# A nanobody against a Cupriavidus head decoration protein

The starting design is a 122-residue nanobody that sits along a helical stretch of its target, a head decoration protein from Cupriavidus.

Target sequence: MQILQEGNHTAEFLLSEGPGQISREQGVLAPTAAALPSGQVLAKNADGKFEPFEEADVATQPAEAVLYGAVPASAVDQPISYIARLAEVAQARLTGYTIAAKAGLASKNIIVR

Starting nanobody: QVQLQESGGGLVQAGGSLRLSCAVSGSISRILVVDWYRQAPGKQRELVASLDGDGNPDYADSVKGRFTITRDNAKNTVYLQMNSLKPEDTAVYYCHAVVLLPSDELEGSNYWGQGTQVTVSS

The two are predicted to dock like this:
Amino acid sequence: MQILQEGNHTAEFLLSEGPGQISREQGVLAPTAAALPSGQVLAKNADGKFEPFEEADVATQPAEAVLYGAVPASAVDQPISYIARLAEVAQARLTGYTIAAKAGLASKNIIVR
Amino acid sequence: QVQLQESGGGLVQAGGSLRLSCAVSGSISRILVVDWYRQAPGKQRELVASLDGDGNPDYADSVKGRFTITRDNAKNTVYLQMNSLKPEDTAVYYCHAVVLLPSDELEGSNYWGQGTQVTVSS
């Protein structure tokens, strides 16, 4: 029997966040060739748009956010909701996380557990 | 301003050891994380070791058990002890830190060193 793995449910990565909406922001995701799940680690490009975090780019585009709601693949910019600060997140439920993402997330008070 | 200066690189035979140092200077409120990265010619920069402000280390799988990251708070200096070196460890090693500045204790600022060459001969 094949076990089918669903993508992450919204906010499964999120262990805690600040009161009200202090931890969440709205932003723009640059075009992506693939859908991105809730819990995708994000960095910001030179135009101020989000992209999936890539360790190879850490010197200029450190990790700084975690995608809140999953989004589809898109050939154009699309709006996103993301965790911007003051949150605890479960490492095991993040997508695209490497140890290199920890410092950038910590700089935003996003604590990886 | 904040500066990171690496030292301790050089040429060493396989199986040997080196100790890299990263001195952090300038006015800072707190160090959130200090990392060592490396980049070999034609390869992507990769994290080697990380030490958070509470002293918890993390290591890349390729160096676990061979490398140790430590910090001397009195000297504001971070070390990477590299043992059992292999030719594939040959790279430029970079120190990276995320710090809180006295002017902005809400968000961290990123700083990189200039790099120090490590060459491991077979």

Residues are numbered sequentially along each chain, without an antibody numbering scheme. Nothing here is measured in a lab: structures and outcomes alike are computed.

The binder's Val33 and Val98 rest on the target's Ala103, and its Leu47 lies against Ile99 and Ala100. Its Asp52 and Asp58 form salt bridges with the target's Lys102, while its Glu107 pairs with Lys108. Binder framework residues Tyr37, Gln44 and Trp112 cover a target loop from Ala56 to Ala59.

Each design is built on the running best and compared with it.

## CDR3 and CDR2

Would leaving out asparagine in place of Val98 mean missing a better binder? No, predicted binding falls sharply. This CDR3 valine nestles against the target's Ala103 and Ser107, whereas asparagine yields no reliable model of the complex. A polar amide is probably costly to bury there.

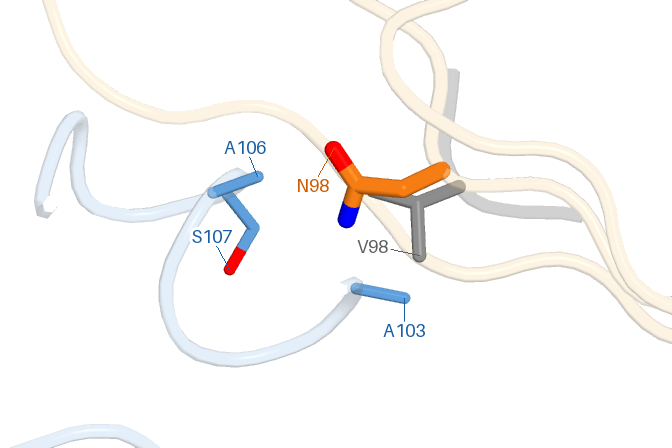
Asparagine in place of binder Val98, with the old side chain gray, the new one orange and target Ala103, Ala106 and Ser107 blue. Only one of the repeated predictions is pictured each time, with dashes for its possible hydrogen bonds; the discussion ignores those that don't recur across predictions.

Does aspartate in place of Asn110 deserve priority? Not particularly, as predicted binding hardly changes. The binder's asparagine only grazes the target's Pro62, and aspartate makes no lasting contact, so little is given up. The starting design remains the running best.

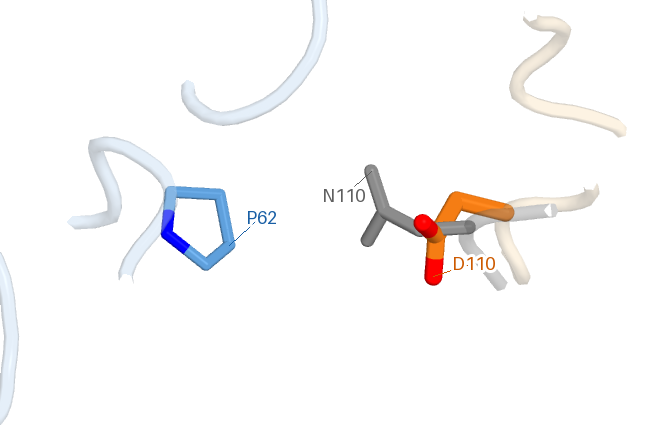
Aspartate in place of binder Asn110, beside target Pro62.

Do asparagine in place of Asp58 and proline in place of Tyr59 together make a better or a worse binder? A worse one, by prediction. The binder's Asn58 still lies against the target's Ile99 but lacks the charge for a salt bridge with Lys102. Proline loses the tyrosine's faint touch on Ile99 and may constrain the backbone. This design cannot separate their effects.

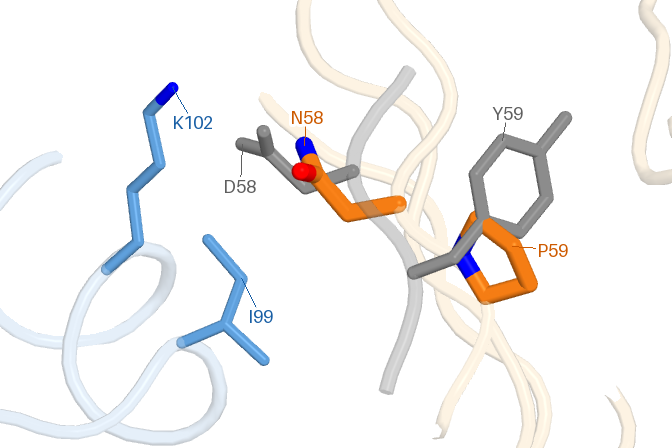
Asparagine in place of binder Asp58 and proline in place of Tyr59, with target Ile99 and Lys102.

Is the binder improved by serine in place of Asp58? It appears not; predicted binding weakens. Like asparagine, serine keeps contact with the target's Ile99 and loses the bridge to Lys102. With the edit made alone, the negative charge looks like the useful feature.

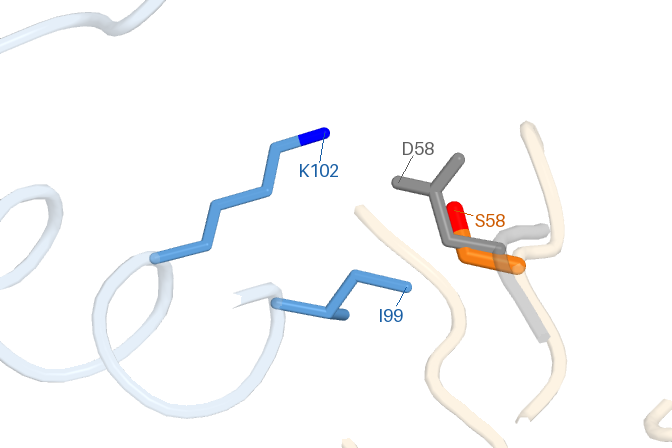
Serine in place of binder Asp58, with target Ile99 and Lys102.

Would skipping valine in place of Tyr59 mean overlooking a better binder? No, binding is expected to decline. Both side chains merely brush the target's Ile99, so the contacts do not explain the loss.

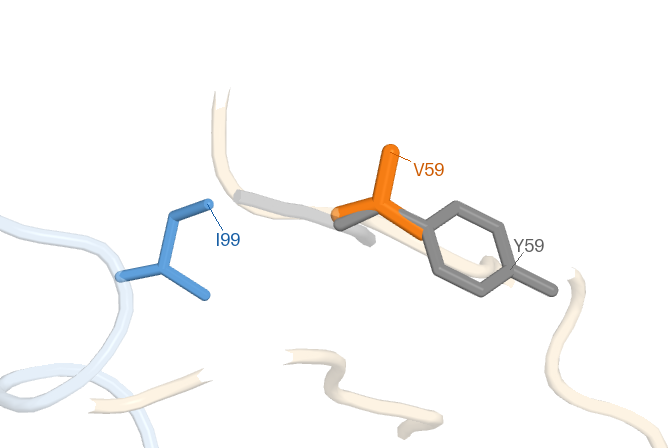
Valine in place of binder Tyr59, near target Ile99.

Should histidine in place of Val98 be a priority? No, computed binding drops steeply. As with asparagine, no dependable pose replaces the valine's fit against the target's Ala103 and Ser107. Both replacements are polar, which suggests that this spot prefers a compact hydrophobic group.

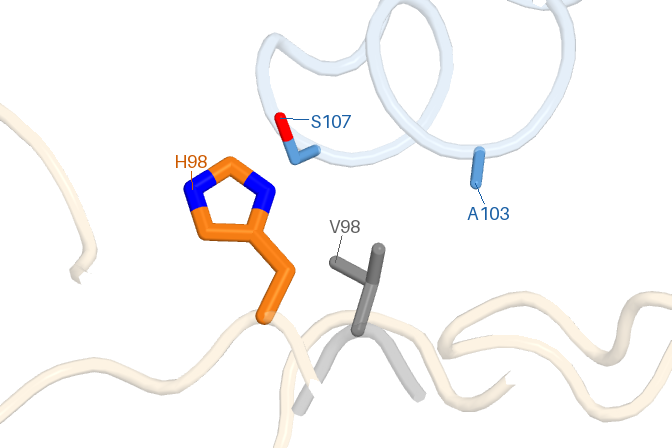
Histidine in place of binder Val98, with target Ala103 and Ser107.

## CDR1 and binder position 107

Do phenylalanine in place of Leu32 and aspartate in place of Glu107 make a better or a worse binder? A better one, by prediction, and this becomes the running best, with both edits carried forward. Leucine scarcely reaches the target's Ala106 and Ser107, while the broader aromatic ring settles against them. Aspartate preserves the salt bridge to the target's Lys108.

Elsewhere, the binder's Leu106 gains packing against the target's Leu86 and Asn109, and its Trp112 loses contact with Val58. This design alone cannot assign the credit to either edit.

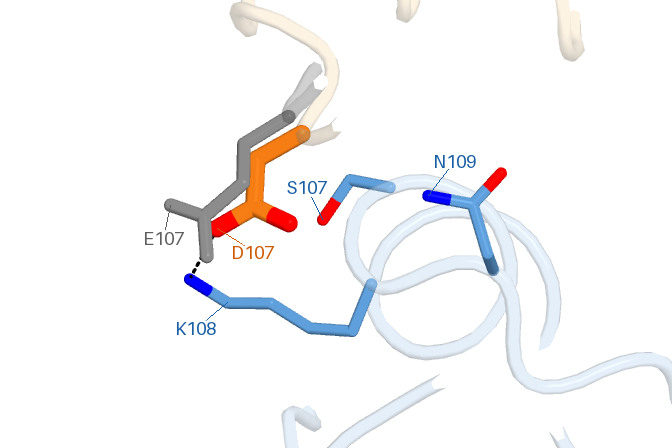
Aspartate in place of binder Glu107, with target Ser107, Lys108 and Asn109.

Is the binder improved by tryptophan in place of Asp35? It appears not; predicted binding is far worse. The aspartate just skims the target's Ala103, and with tryptophan the complex cannot be placed confidently. There is probably too little room for the large ring, though the lost charge could also matter.

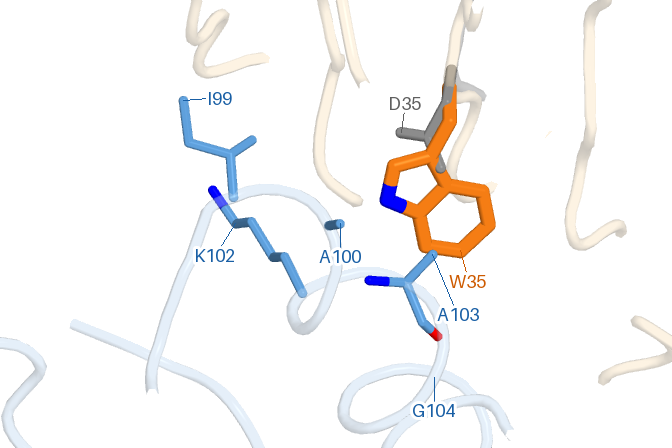
Tryptophan in place of binder Asp35, laid onto the earlier design's pose, with target Ile99, Ala100, Lys102, Ala103 and Gly104.

Would passing over serine in place of Asp107 cost a better binder? No, modelled binding falls a long way. The salt bridge to the target's Lys108 disappears, leaving only glancing contacts with Ser107, Lys108 and Asn109. A short, neutral hydroxyl seems a poor substitute for the carboxylate.

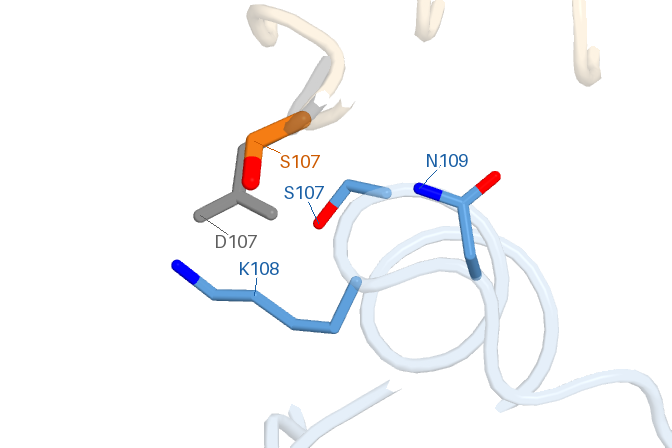
Serine in place of binder Asp107, with target Ser107, Lys108 and Asn109.

Does glutamate in place of Asp107 merit priority? Not especially; predicted binding stays about level, and aspartate is kept. Either acid bridges to the target's Lys108, so charge appears to matter more than length. This design also differs from the start only by the binder's Phe32, which points to that ring as the source of the earlier gain.

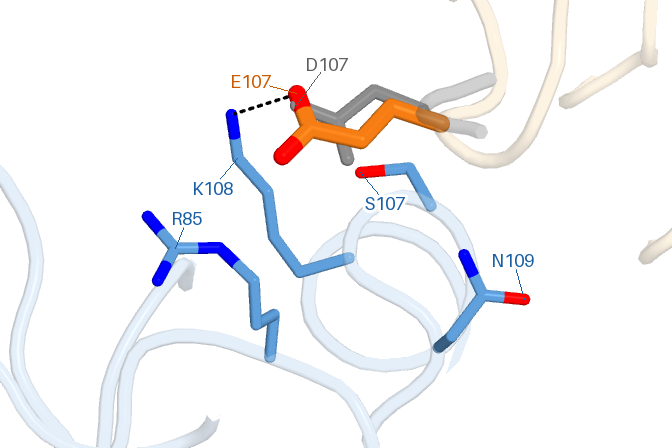
Glutamate in place of binder Asp107, with target Arg85, Ser107, Lys108 and Asn109.

## Around the target's Lys102 and Ala103

Does glutamate in place of Ser50 make a better or a worse binder? A much worse one, the prediction says. This CDR2 serine lightly touches the target's Ile99, and glutamate leaves no trustworthy pose. Although the target's Lys102 is nearby, the site may be too cramped for a longer, charged side chain.

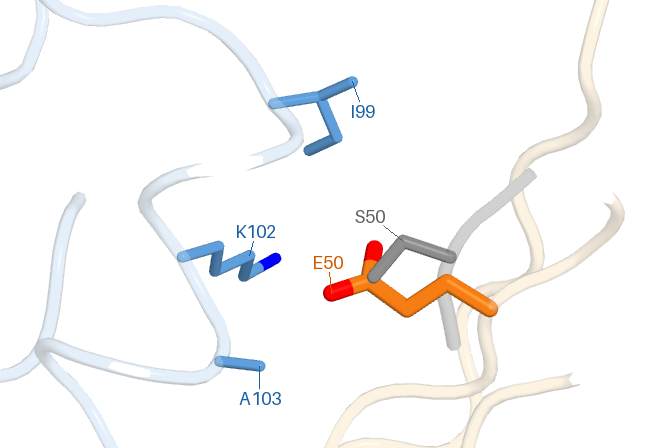
Glutamate in place of binder Ser50, with target Ile99, Lys102 and Ala103.

Is the binder improved by tyrosine in place of Ser50? It appears not; predicted binding suffers badly. Where serine only skirts the target's Ile99, the ring presses on Lys102 and Ala103, and the binder's Asp52 loses its salt bridge to that lysine. The added bulk seems to disrupt a pairing worth more than the new packing.

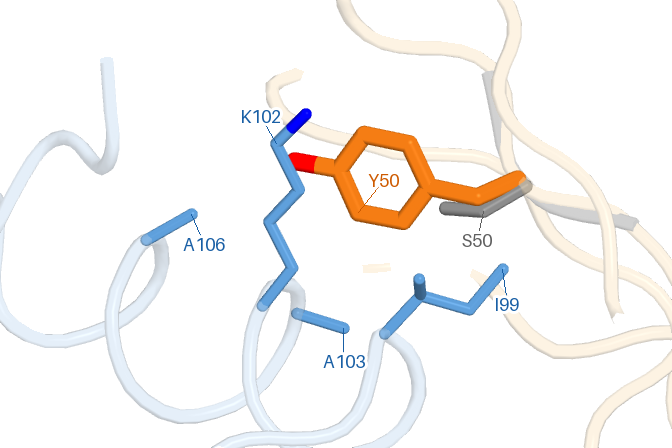
Tyrosine in place of binder Ser50, with target Ile99, Lys102, Ala103 and Ala106.

Would omitting methionine in place of Val33 mean missing a better binder? No, it is predicted to bind about the same, and valine stays. Methionine keeps the contact with the target's Ala103 and extends to Lys102. The position seems to tolerate a longer, flexible hydrophobic chain without benefiting from it.

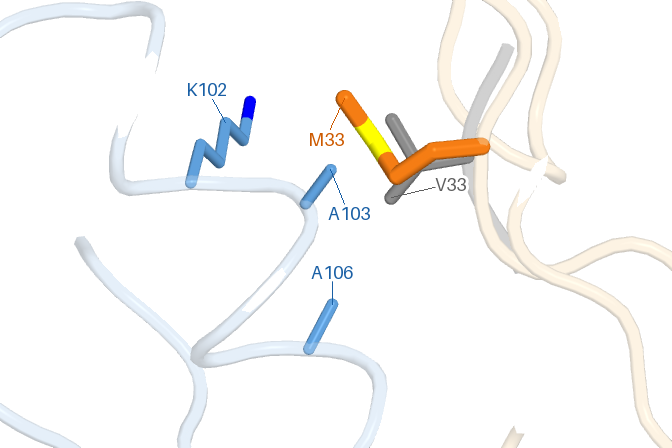
Methionine in place of binder Val33, with target Lys102, Ala103 and Ala106.

## Near the target's Pro62 and Ile99

Should histidine in place of Asn110 be a priority? Yes, predicted binding rises greatly, and this becomes the running best, carrying Phe32, Asp107 and His110. In the preceding best, the asparagine only brushes the target's Ser107. Histidine lies against Pro62 and Ser107 and hydrogen-bonds to the serine, while the binder's Trp112 regains the target's Val58. A flat ring with polar nitrogens plausibly suits both a proline and a serine, providing contacts that asparagine and aspartate do not make here.

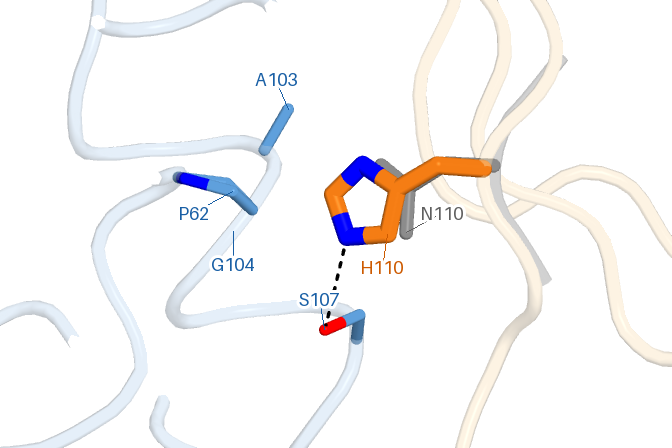
Histidine in place of binder Asn110, with target Pro62, Ala103, Gly104 and Ser107.

Does lysine in place of Tyr59 make a better or a worse binder? Neither; predicted binding is comparable, and tyrosine is retained. Each has only a marginal contact with the target's Ile99. The aromatic ring seems dispensable, but the contacts do not reveal why lysine is tolerated and valine is not.

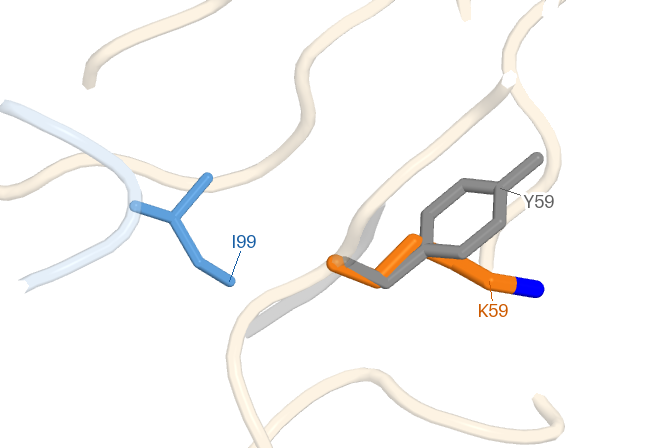
Lysine in place of binder Tyr59, near target Ile99.

Is the binder improved by tryptophan in place of Ser50? It appears not; computed binding is far weaker. Tryptophan turns serine's light touch into packing against the target's Ile99 and Lys102, but the binder's Asp52 again loses its salt bridge. Every larger residue tried here fares badly, suggesting that space is limited.

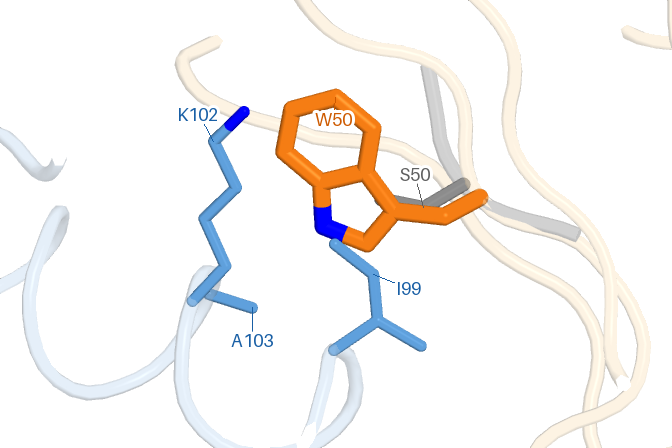
Tryptophan in place of binder Ser50, with target Ile99, Lys102 and Ala103.

## What this target wants from a binder

The overall best design has phenylalanine in place of Leu32, aspartate in place of Glu107 and histidine in place of Asn110. It is predicted to bind far better than the start, with a confidently modelled interface.

Final nanobody: QVQLQESGGGLVQAGGSLRLSCAVSGSISRIFVVDWYRQAPGKQRELVASLDGDGNPDYADSVKGRFTITRDNAKNTVYLQMNSLKPEDTAVYYCHAVVLLPSDELDGSHYWGQGTQVTVSS

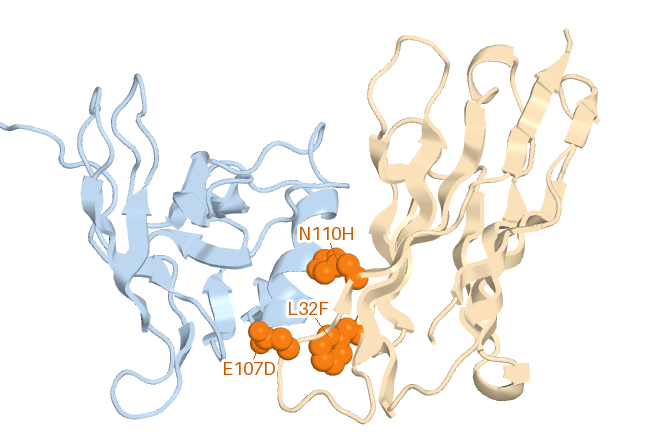
The final complex, with the target pale blue, the binder pale orange and the side chains that differ from the start as orange spheres.

The predictions favor acids facing the target's lysines: binder Asp52 and Asp58 for Lys102, and either aspartate or glutamate at binder position 107 for Lys108. Over the target's Ala103, they favor valine at binder position 98 and accept valine or methionine at 33. The gains come from rings where contact starts out slight, with binder Phe32 against the target's Ala106 and Ser107, and binder His110 against Pro62 and Ser107.

The binder's Tyr37, Gln44, Leu47, Leu106, Gly108 and Trp112 also carry the modelled interface, though no edit tests them.

On the binder, the predictions argue against neutral residues at 58 or 107, polar ones at 98, valine at 59, tryptophan at 35 and larger side chains at 50. They favor added bulk only where it fits without disturbing the salt bridges.